Interviewer: The target is nucleotide-binding protein SYNPCC7002_A1983 from Picosynechococcus sp., and the binder is a small designed protein.
Target sequence: MASTNSFDVVSDFDRQEVVNTIDQALRDINTRYDLKDTKTTIELGENTITINTASDFTLDAVQTILVTKAVKRNLSPKLFDYGEAESASGGRVRQVITLRQGISKDDAKKITKMVKTDFKKVQASIQGDAVRISSKSKDDLQAVMQAVRDLDFPMPIQFTNYR
Starting binder, the first reference: SQEARIAADREQLAEYRRMIEEVEGRLRSGVGLTAQKFYILKEYLEFLIHMFEKSERKNAAVLAE

Structure prediction before any mutation:
Amino acid sequence: MASTNSFDVVSDFDRQEVVNTIDQALRDINTRYDLKDTKTTIELGENTITINTASDFTLDAVQTILVTKAVKRNLSPKLFDYGEAESASGGRVRQVITLRQGISKDDAKKITKMVKTDFKKVQASIQGDAVRISSKSKDDLQAVMQAVRDLDFPMPIQFTNYR
Amino acid sequence: SQEARIAADREQLAEYRRMIEEVEGRLRSGVGLTAQKFYILKEYLEFLIHMFEKSERKNAAVLAE
């Protein structure tokens, strides 16, 4: 008599960790010889990060520092959806990064279709901005986790709410 | 020299790719509770490769002028 097991596929992040990431990045930027005089700002909005910096070259360095600090805080690099770098006043460069959150309906359908096709004993259902996966087989659930990772989505993926 | 820079860049990219292969090996083996951390590390290495290649494209464009 096997009980049903489940987990949720989500794409989420802790906003405080993003705040902390930005703070650490700015400290590095303010101490690096090549960046300290660039007057670089990194500002957190509702679902965006806005970088203003001296040049396209320094923008690349700032992005690398930001992602490096994020990874150290267990934030996926896929969290960051980079907009086009734009010219700003004074010959500066500005870029808006959108923070990815939630699983879109189209991506959720991709997951449910894959499960239905490849995992006959596994149920998948769309639950708002998440996907619930359930089965009597724990081995099948682990295989679904790997299959979801193999789809290589552009946003971060976490598996949570184990039951 | 330019040739020395190109060789160093190729070695750095090769090192990132070797690190990705090691991470993928650990993920396939299922070792430890840190699978998510190793997946984030793989994504980070892929990001670093991307930024390195972006830098090379910018340098090539400058030299072609």
Every structure and binding effect discussed here is computed; none has been measured in a laboratory.

Interviewer: Step 1 makes three replacements at once: Gln12Arg, Tyr39Gln and Phe52Tyr. Does the variant show enhanced affinity over the reference?

Designer: Yes, predicted affinity is enhanced, and all three replacements carry forward. Tyr39, on the binder's second helix, lies against the target's Arg149, and the smaller Gln39 only grazes it. Position 12 on the first helix and position 52 on the second have no lasting contact with the target before or after. One contact weakens and none appears, so the contacts don't explain the gain, and the three can't be ranked against each other.

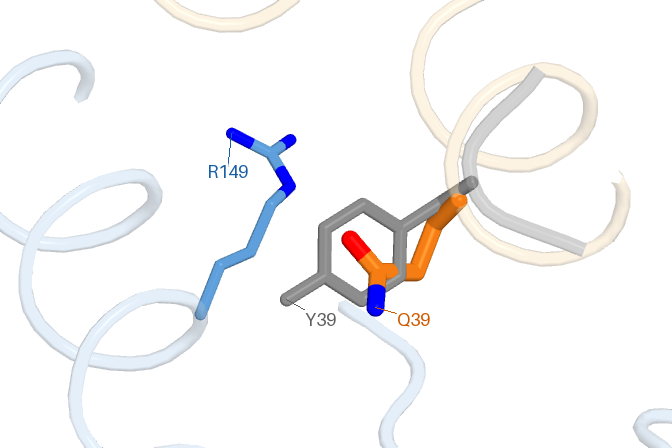
Close-up of Tyr39Gln, with the old side chain in gray, the new one in orange and the target's Arg149 in blue. In every panel, a dashed line is a polar contact in that particular model; the text counts only contacts that most of the models share.

Interviewer: Step 2 is Ser55Ala, on the second helix. Is it predicted to strengthen or weaken binding to the target?

Designer: Neither; predicted binding stays about the same, and the reference keeps Ser55. The serine's small polar side chain doesn't reach the target, and neither does alanine's. With no contact to lose, a neutral result is unsurprising.

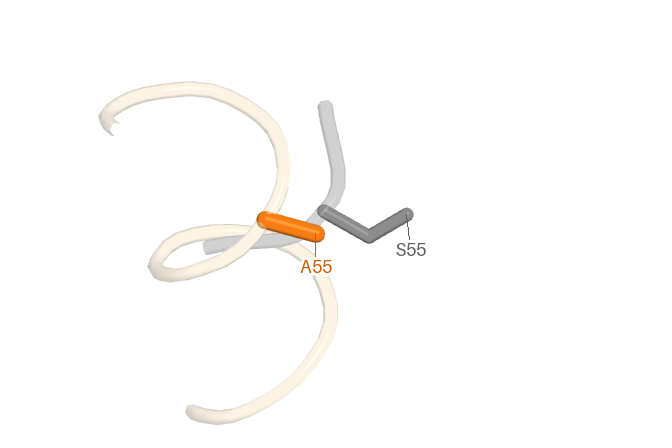
Close-up of Ser55Ala, where no target residue is close enough to be drawn.

Interviewer: Step 3 is Asp9Ile, on the first helix. What does it do to affinity for the target?

Designer: It raises it, by prediction, so Ile9 joins the reference. The replacement trades a negative charge for a greasy side chain. Neither residue holds a steady contact with the target in these models, so the interface offers no direct reason for the improvement.

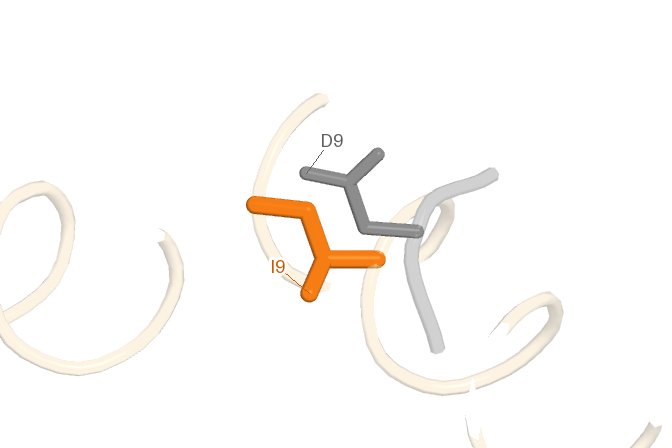
Close-up of Asp9Ile, where no target residue is close enough to be drawn.

Interviewer: Step 4 is Ile20Met, also on the first helix. Imagine a binder that differs from the reference only by this replacement. How would its affinity compare?

Designer: Lower than the reference, according to the prediction, so Ile20 stays. Both side chains are greasy, but methionine's is longer and more flexible. Neither touches the target, so the contacts leave the loss unexplained.

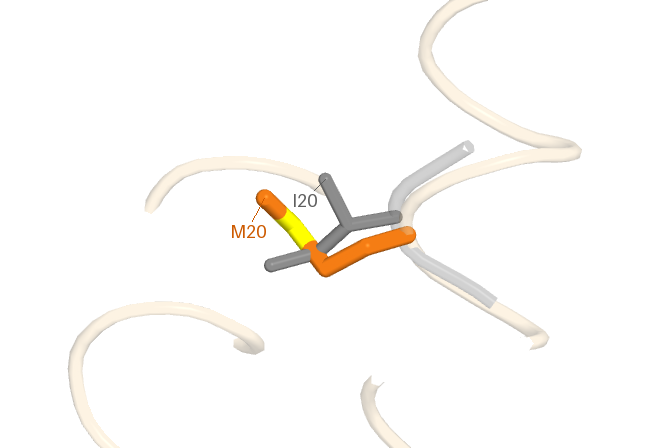
Close-up of Ile20Met, where no target residue is close enough to be drawn.

Interviewer: Step 5 is Lys58Arg, on the second helix. Does this variant show enhanced affinity over the reference?

Designer: No, its predicted affinity is comparable, and Lys58 stays. The lysine forms a salt bridge with the target's Asp60, and arginine forms one too. Both carry a positive charge, which is probably what counts beside that aspartate.

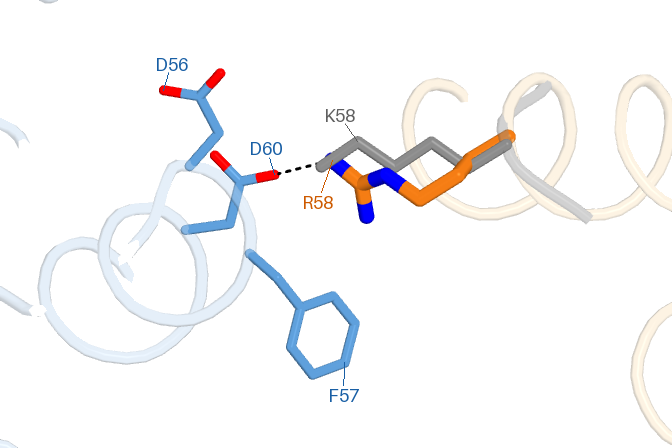
Close-up of Lys58Arg beside the target's Asp56, Phe57 and Asp60.

Interviewer: Step 6 combines Ile20Met with Glu46Ala and Leu63Glu, the last two on the second helix. Is the combination predicted to strengthen or weaken binding?

Designer: It is predicted to weaken it, so none of the three is kept. None of these positions touches the target before or after. The binder's Val31 does gain a contact with the target's Gln142, but that doesn't rescue the result. Ile20Met is also unfavorable alone in the predictions, so it may contribute here; the effects of the other two can't be separated.

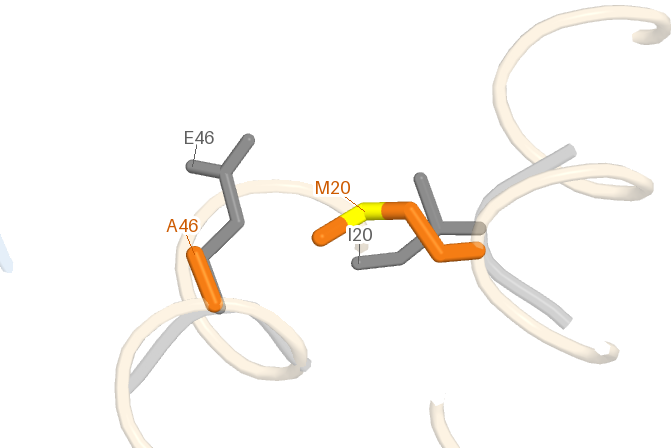
Close-up of Glu46Ala and Ile20Met, where no target residue is close enough to be drawn.

Interviewer: Step 7 is Val23Thr, on the first helix. What does it do to affinity for the target?

Designer: It leaves predicted affinity unchanged, and Val23 remains. Threonine is close to valine in size but adds a polar group. Neither side chain meets the target, which fits the flat result.

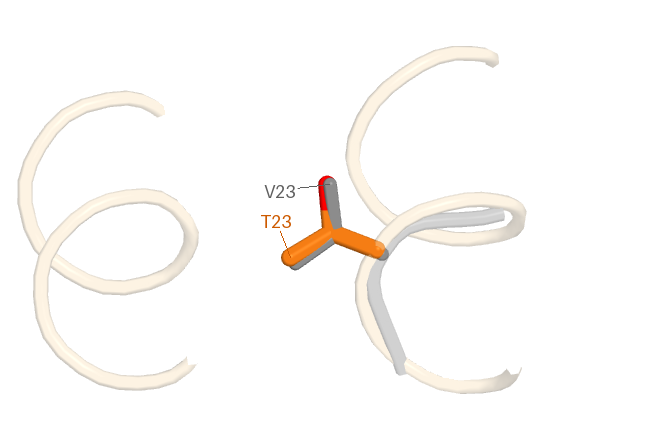
Close-up of Val23Thr, where no target residue is close enough to be drawn.

Interviewer: Step 8 is Arg28Ala, near the end of the first helix. If that is the only difference from the reference, how does affinity compare?

Designer: It is comparable, roughly unchanged in the prediction, and Arg28 stays. The arginine rests against the target's Gln146, while the much shorter alanine makes only slight contact. That touch on Gln146 seems to add little.

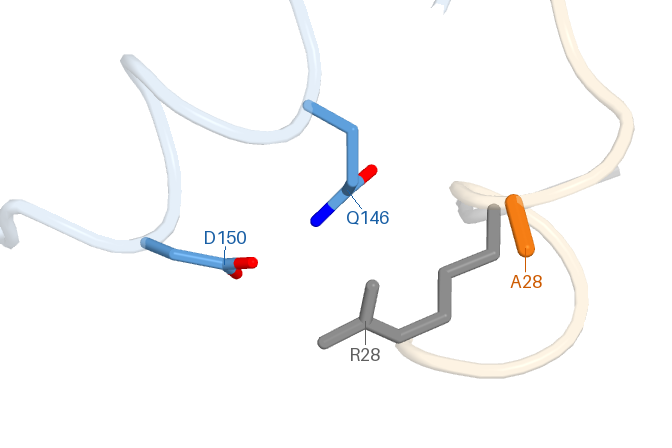
Close-up of Arg28Ala near the target's Gln146 and Asp150.

Interviewer: Step 9 tries Arg28Lys at the same position, keeping the positive charge. Does it show enhanced affinity over the reference?

Designer: No, the predicted affinity is again comparable, so the arginine is retained. Lysine's contact with the target's Gln146 is also slighter than arginine's. Position 28 appears tolerant, with or without a charge.

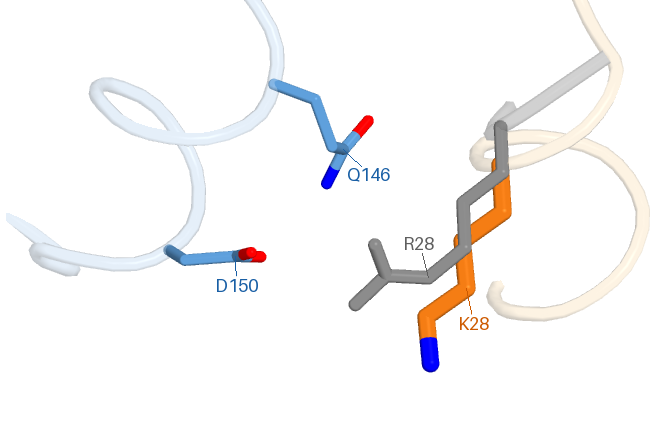
Close-up of Arg28Lys near the target's Gln146 and Asp150.

Interviewer: Step 10 makes three replacements: Thr34Ser in the loop between the helices, then Lys37Met and Glu53Arg on the second helix. Is binding predicted to strengthen or weaken?

Designer: It is predicted to weaken by a large margin, and all three are dropped. None of the old or new side chains holds a steady contact with the target, so the contacts can't account for so big a loss. Two of the replacements change the binder's charge, but nothing here shows which of the three does the damage.

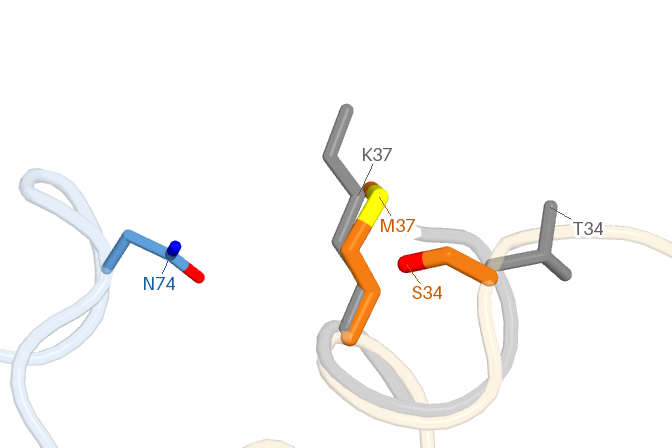
Close-up of Lys37Met and Thr34Ser near the target's Asn74.

Interviewer: Step 11 combines Val31Thr in the loop with Ile40Val and Glu43Ala on the second helix. What does this do to affinity for the target?

Designer: It lowers it, by prediction, and the reference stands. Ile40 sits against the target's Val71, Asn74 and Ser76; the shorter valine loses Asn74. Glu43 hydrogen-bonds to the target's Ser76 and lies along Pro77 and Lys78; alanine keeps the packing but can't make that side-chain hydrogen bond. Position 31 has only a faint contact with the target's Gln142 either way. The lost contacts at 40 and 43 may both matter, but the step doesn't separate them.

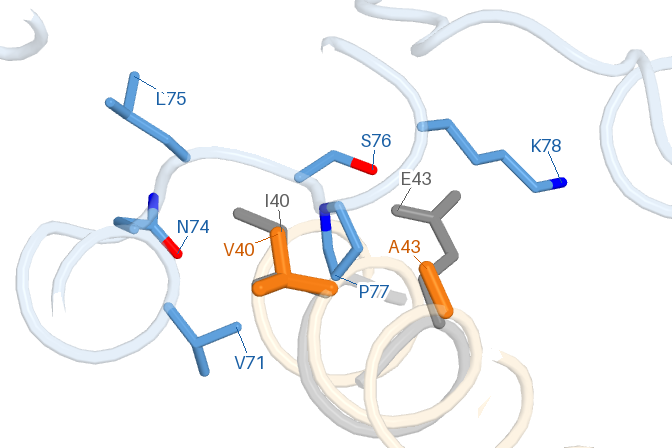
Close-up of Ile40Val and Glu43Ala beside the target's Val71, Asn74, Leu75, Ser76, Pro77 and Lys78.

Interviewer: Step 12 is Glu43Arg alone. How would a binder with only that difference from the reference compare?

Designer: Much lower affinity than the reference, in the prediction, so Glu43 stays. The model no longer places the binder on the target with any confidence, so Arg43 has no contacts worth reading. A likely reason is charge: the replacement puts a positive side chain where a negative one sits near the target's Lys78.

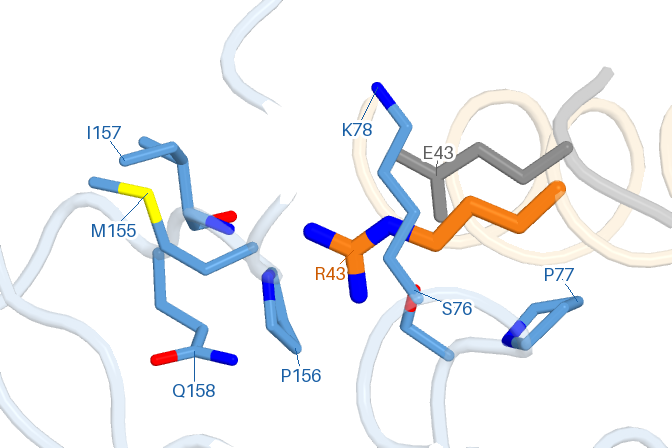
Close-up of Glu43Arg, with the variant laid onto the earlier design's pose, near the target's Ser76, Pro77, Lys78, Met155, Pro156, Ile157 and Gln158.

Interviewer: Step 13 combines Gln39Tyr, which restores the starting residue, with Glu43Thr and Phe47Asn. All three are on the second helix. Does this variant show enhanced affinity over the reference?

Designer: No, predicted affinity is greatly diminished, and nothing carries forward. In the reference, Gln39 lies against the target's Arg149, Glu43 holds Ser76, Pro77 and Lys78, and Phe47 fits against Thr64 and Val67. The variant has no reliable predicted placement, so its own contacts can't be compared. Swapping greasy, aromatic Phe47 for polar asparagine plausibly hurts, but the blame can't be divided among the three.

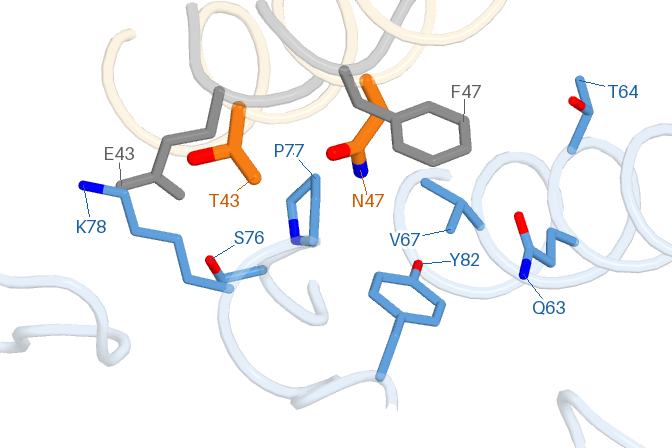
Close-up of Phe47Asn and Glu43Thr, with the variant laid onto the earlier design's pose, near the target's Gln63, Thr64, Val67, Ser76, Pro77, Lys78 and Tyr82.

Interviewer: Step 14 brings together Ala35Asp, Glu43Ser and Lys54Arg, again on the second helix. Is the set predicted to strengthen or weaken binding?

Designer: It is predicted to weaken it, so the reference is unchanged. Ala35's light touch on the target's Arg149 disappears, as does the contact the binder's Leu27 makes there. Ser43 keeps only Pro77, losing the hydrogen bond to Ser76 and the packing on Lys78. Arg54 holds the salt bridge to Asp60 and adds a hydrogen bond to Gln63. The thinner contact at position 43 may outweigh that addition, though the replacements aren't tested apart.

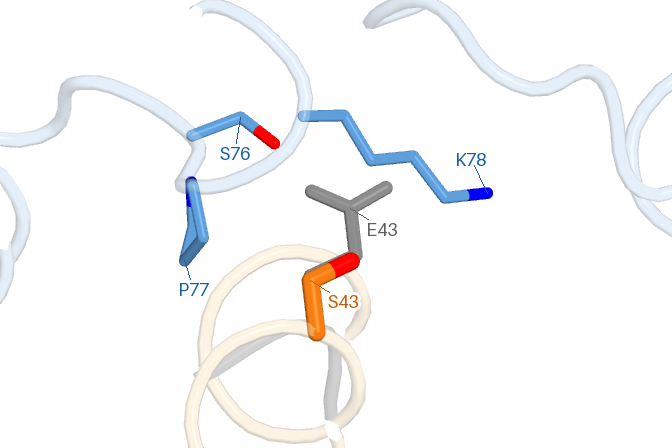
Close-up of Glu43Ser beside the target's Ser76, Pro77 and Lys78.

Interviewer: Step 15 combines Glu43Leu, Phe47Met and Lys54Gly. What does it do to affinity for the target?

Designer: It lowers it sharply, by prediction, and all three are rejected. The reference has Glu43 on Ser76, Pro77 and Lys78, Phe47 on Thr64 and Val67, and Lys54 paired with Asp60. With the variant, the model finds no dependable placement. Leucine and glycine both remove charges that face the target, a plausible cause, but the individual shares stay unknown.

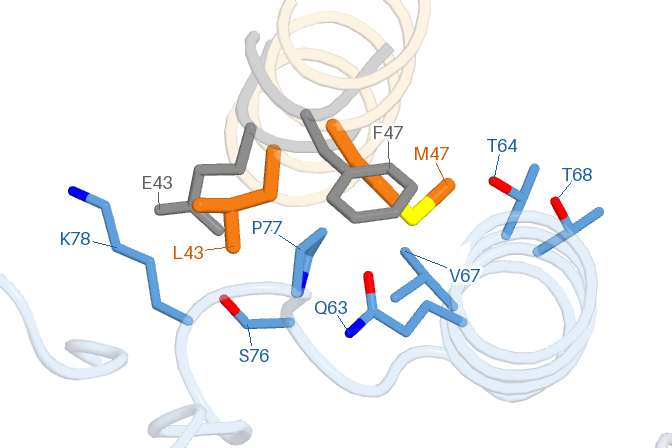
Close-up of Phe47Met and Glu43Leu, with the variant laid onto the earlier design's pose, near the target's Gln63, Thr64, Val67, Thr68, Ser76, Pro77 and Lys78.

Interviewer: Step 16 is Glu24Arg, on the first helix. With only that difference from the reference, how does affinity compare?

Designer: Higher than the reference, in the prediction, so Arg24 is carried forward. Neither Glu24 nor Arg24 contacts the target, but contacts change elsewhere. The binder's Ala8 and Arg12 now lie against the target's Phe57, and Arg12's side chain hydrogen-bonds to that residue's backbone. In exchange, Leu27 lets go of Arg149, and Lys54 loses its packing on Asp60. The new contacts at Phe57 may help explain the gain, though how position 24 brings them about isn't clear.

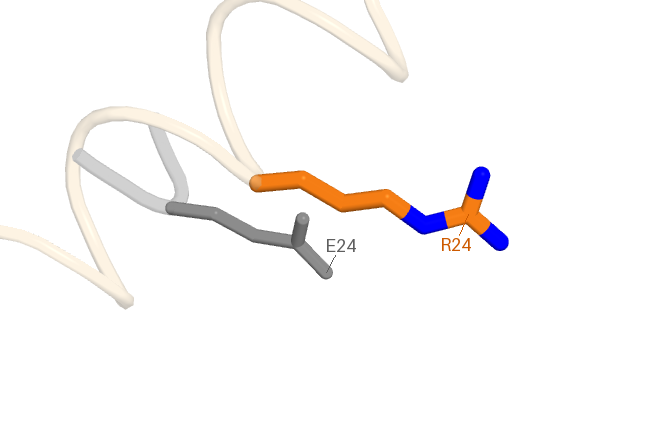
Close-up of Glu24Arg, with the old binder laid onto the new pose and no target residue close enough to be drawn.

Interviewer: Step 17 is Glu43Lys. Does this variant show enhanced affinity over the reference?

Designer: No, predicted affinity is far lower, and Glu43 stays. In the reference it hydrogen-bonds to the target's Ser76, packs against Pro77 and Lys78, and forms a salt bridge with Lys78. With Lys43, the predicted placement is no longer trustworthy. Two positive charges facing each other would be expected to repel.

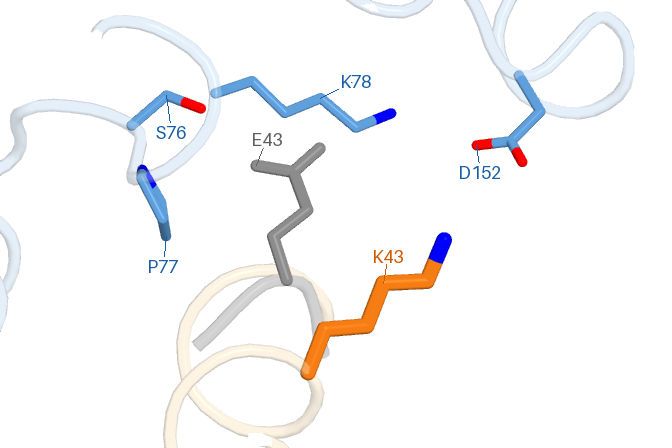
Close-up of Glu43Lys near the target's Ser76, Pro77, Lys78 and Asp152.

Interviewer: Which design stands as the overall best?

Designer: The one from step 16, carrying Asp9Ile, Gln12Arg, Glu24Arg, Tyr39Gln and Phe52Tyr. Its predicted binding is far better than the starting design's.
Final binder: SQEARIAAIRERLAEYRRMIEEVRGRLRSGVGLTAQKFQILKEYLEFLIHMYEKSERKNAAVLAE

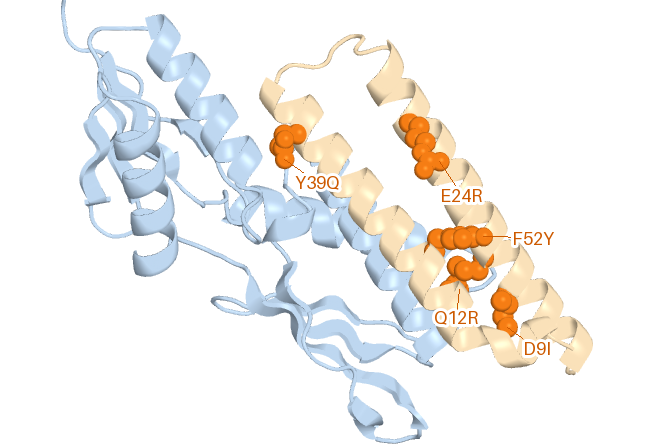
The whole final complex, with the target in pale blue, the binder in pale orange and the side chains that differ from the start as orange spheres.

Interviewer: So what does this target want from a binder?

Designer: The predictions favor a negative side chain at position 43, facing the target's Ser76, Pro77 and Lys78. Arginine or lysine there is strongly unfavorable on its own. Alanine, serine, threonine and leucine appear only in losing combinations, so their separate costs are uncertain.

Greasy and aromatic side chains suit the middle of the second helix. Ile40 covers Val71, Asn74, Leu75 and Ser76, Tyr44 packs on Val67, Thr68 and Val71 and hydrogen-bonds to Thr68, and Phe47 meets Thr64 and Val67. Keeping them is the cautious choice, though changes at 40 and 47 are never tested alone.

Farther along, positive side chains suit the target's Asp56 and Asp60: lysine or arginine works at 58, and Lys54 pairs with Asp60. On the first helix, Ala8, Ile9 and Arg12 gather around Phe57, Glu15 pairs with Arg32, and Tyr16 and Met19 meet Thr64. Position 28 looks free to vary.

The main thing to avoid is a positive charge at 43. Ile20 is also better left alone, even though the contacts don't say why.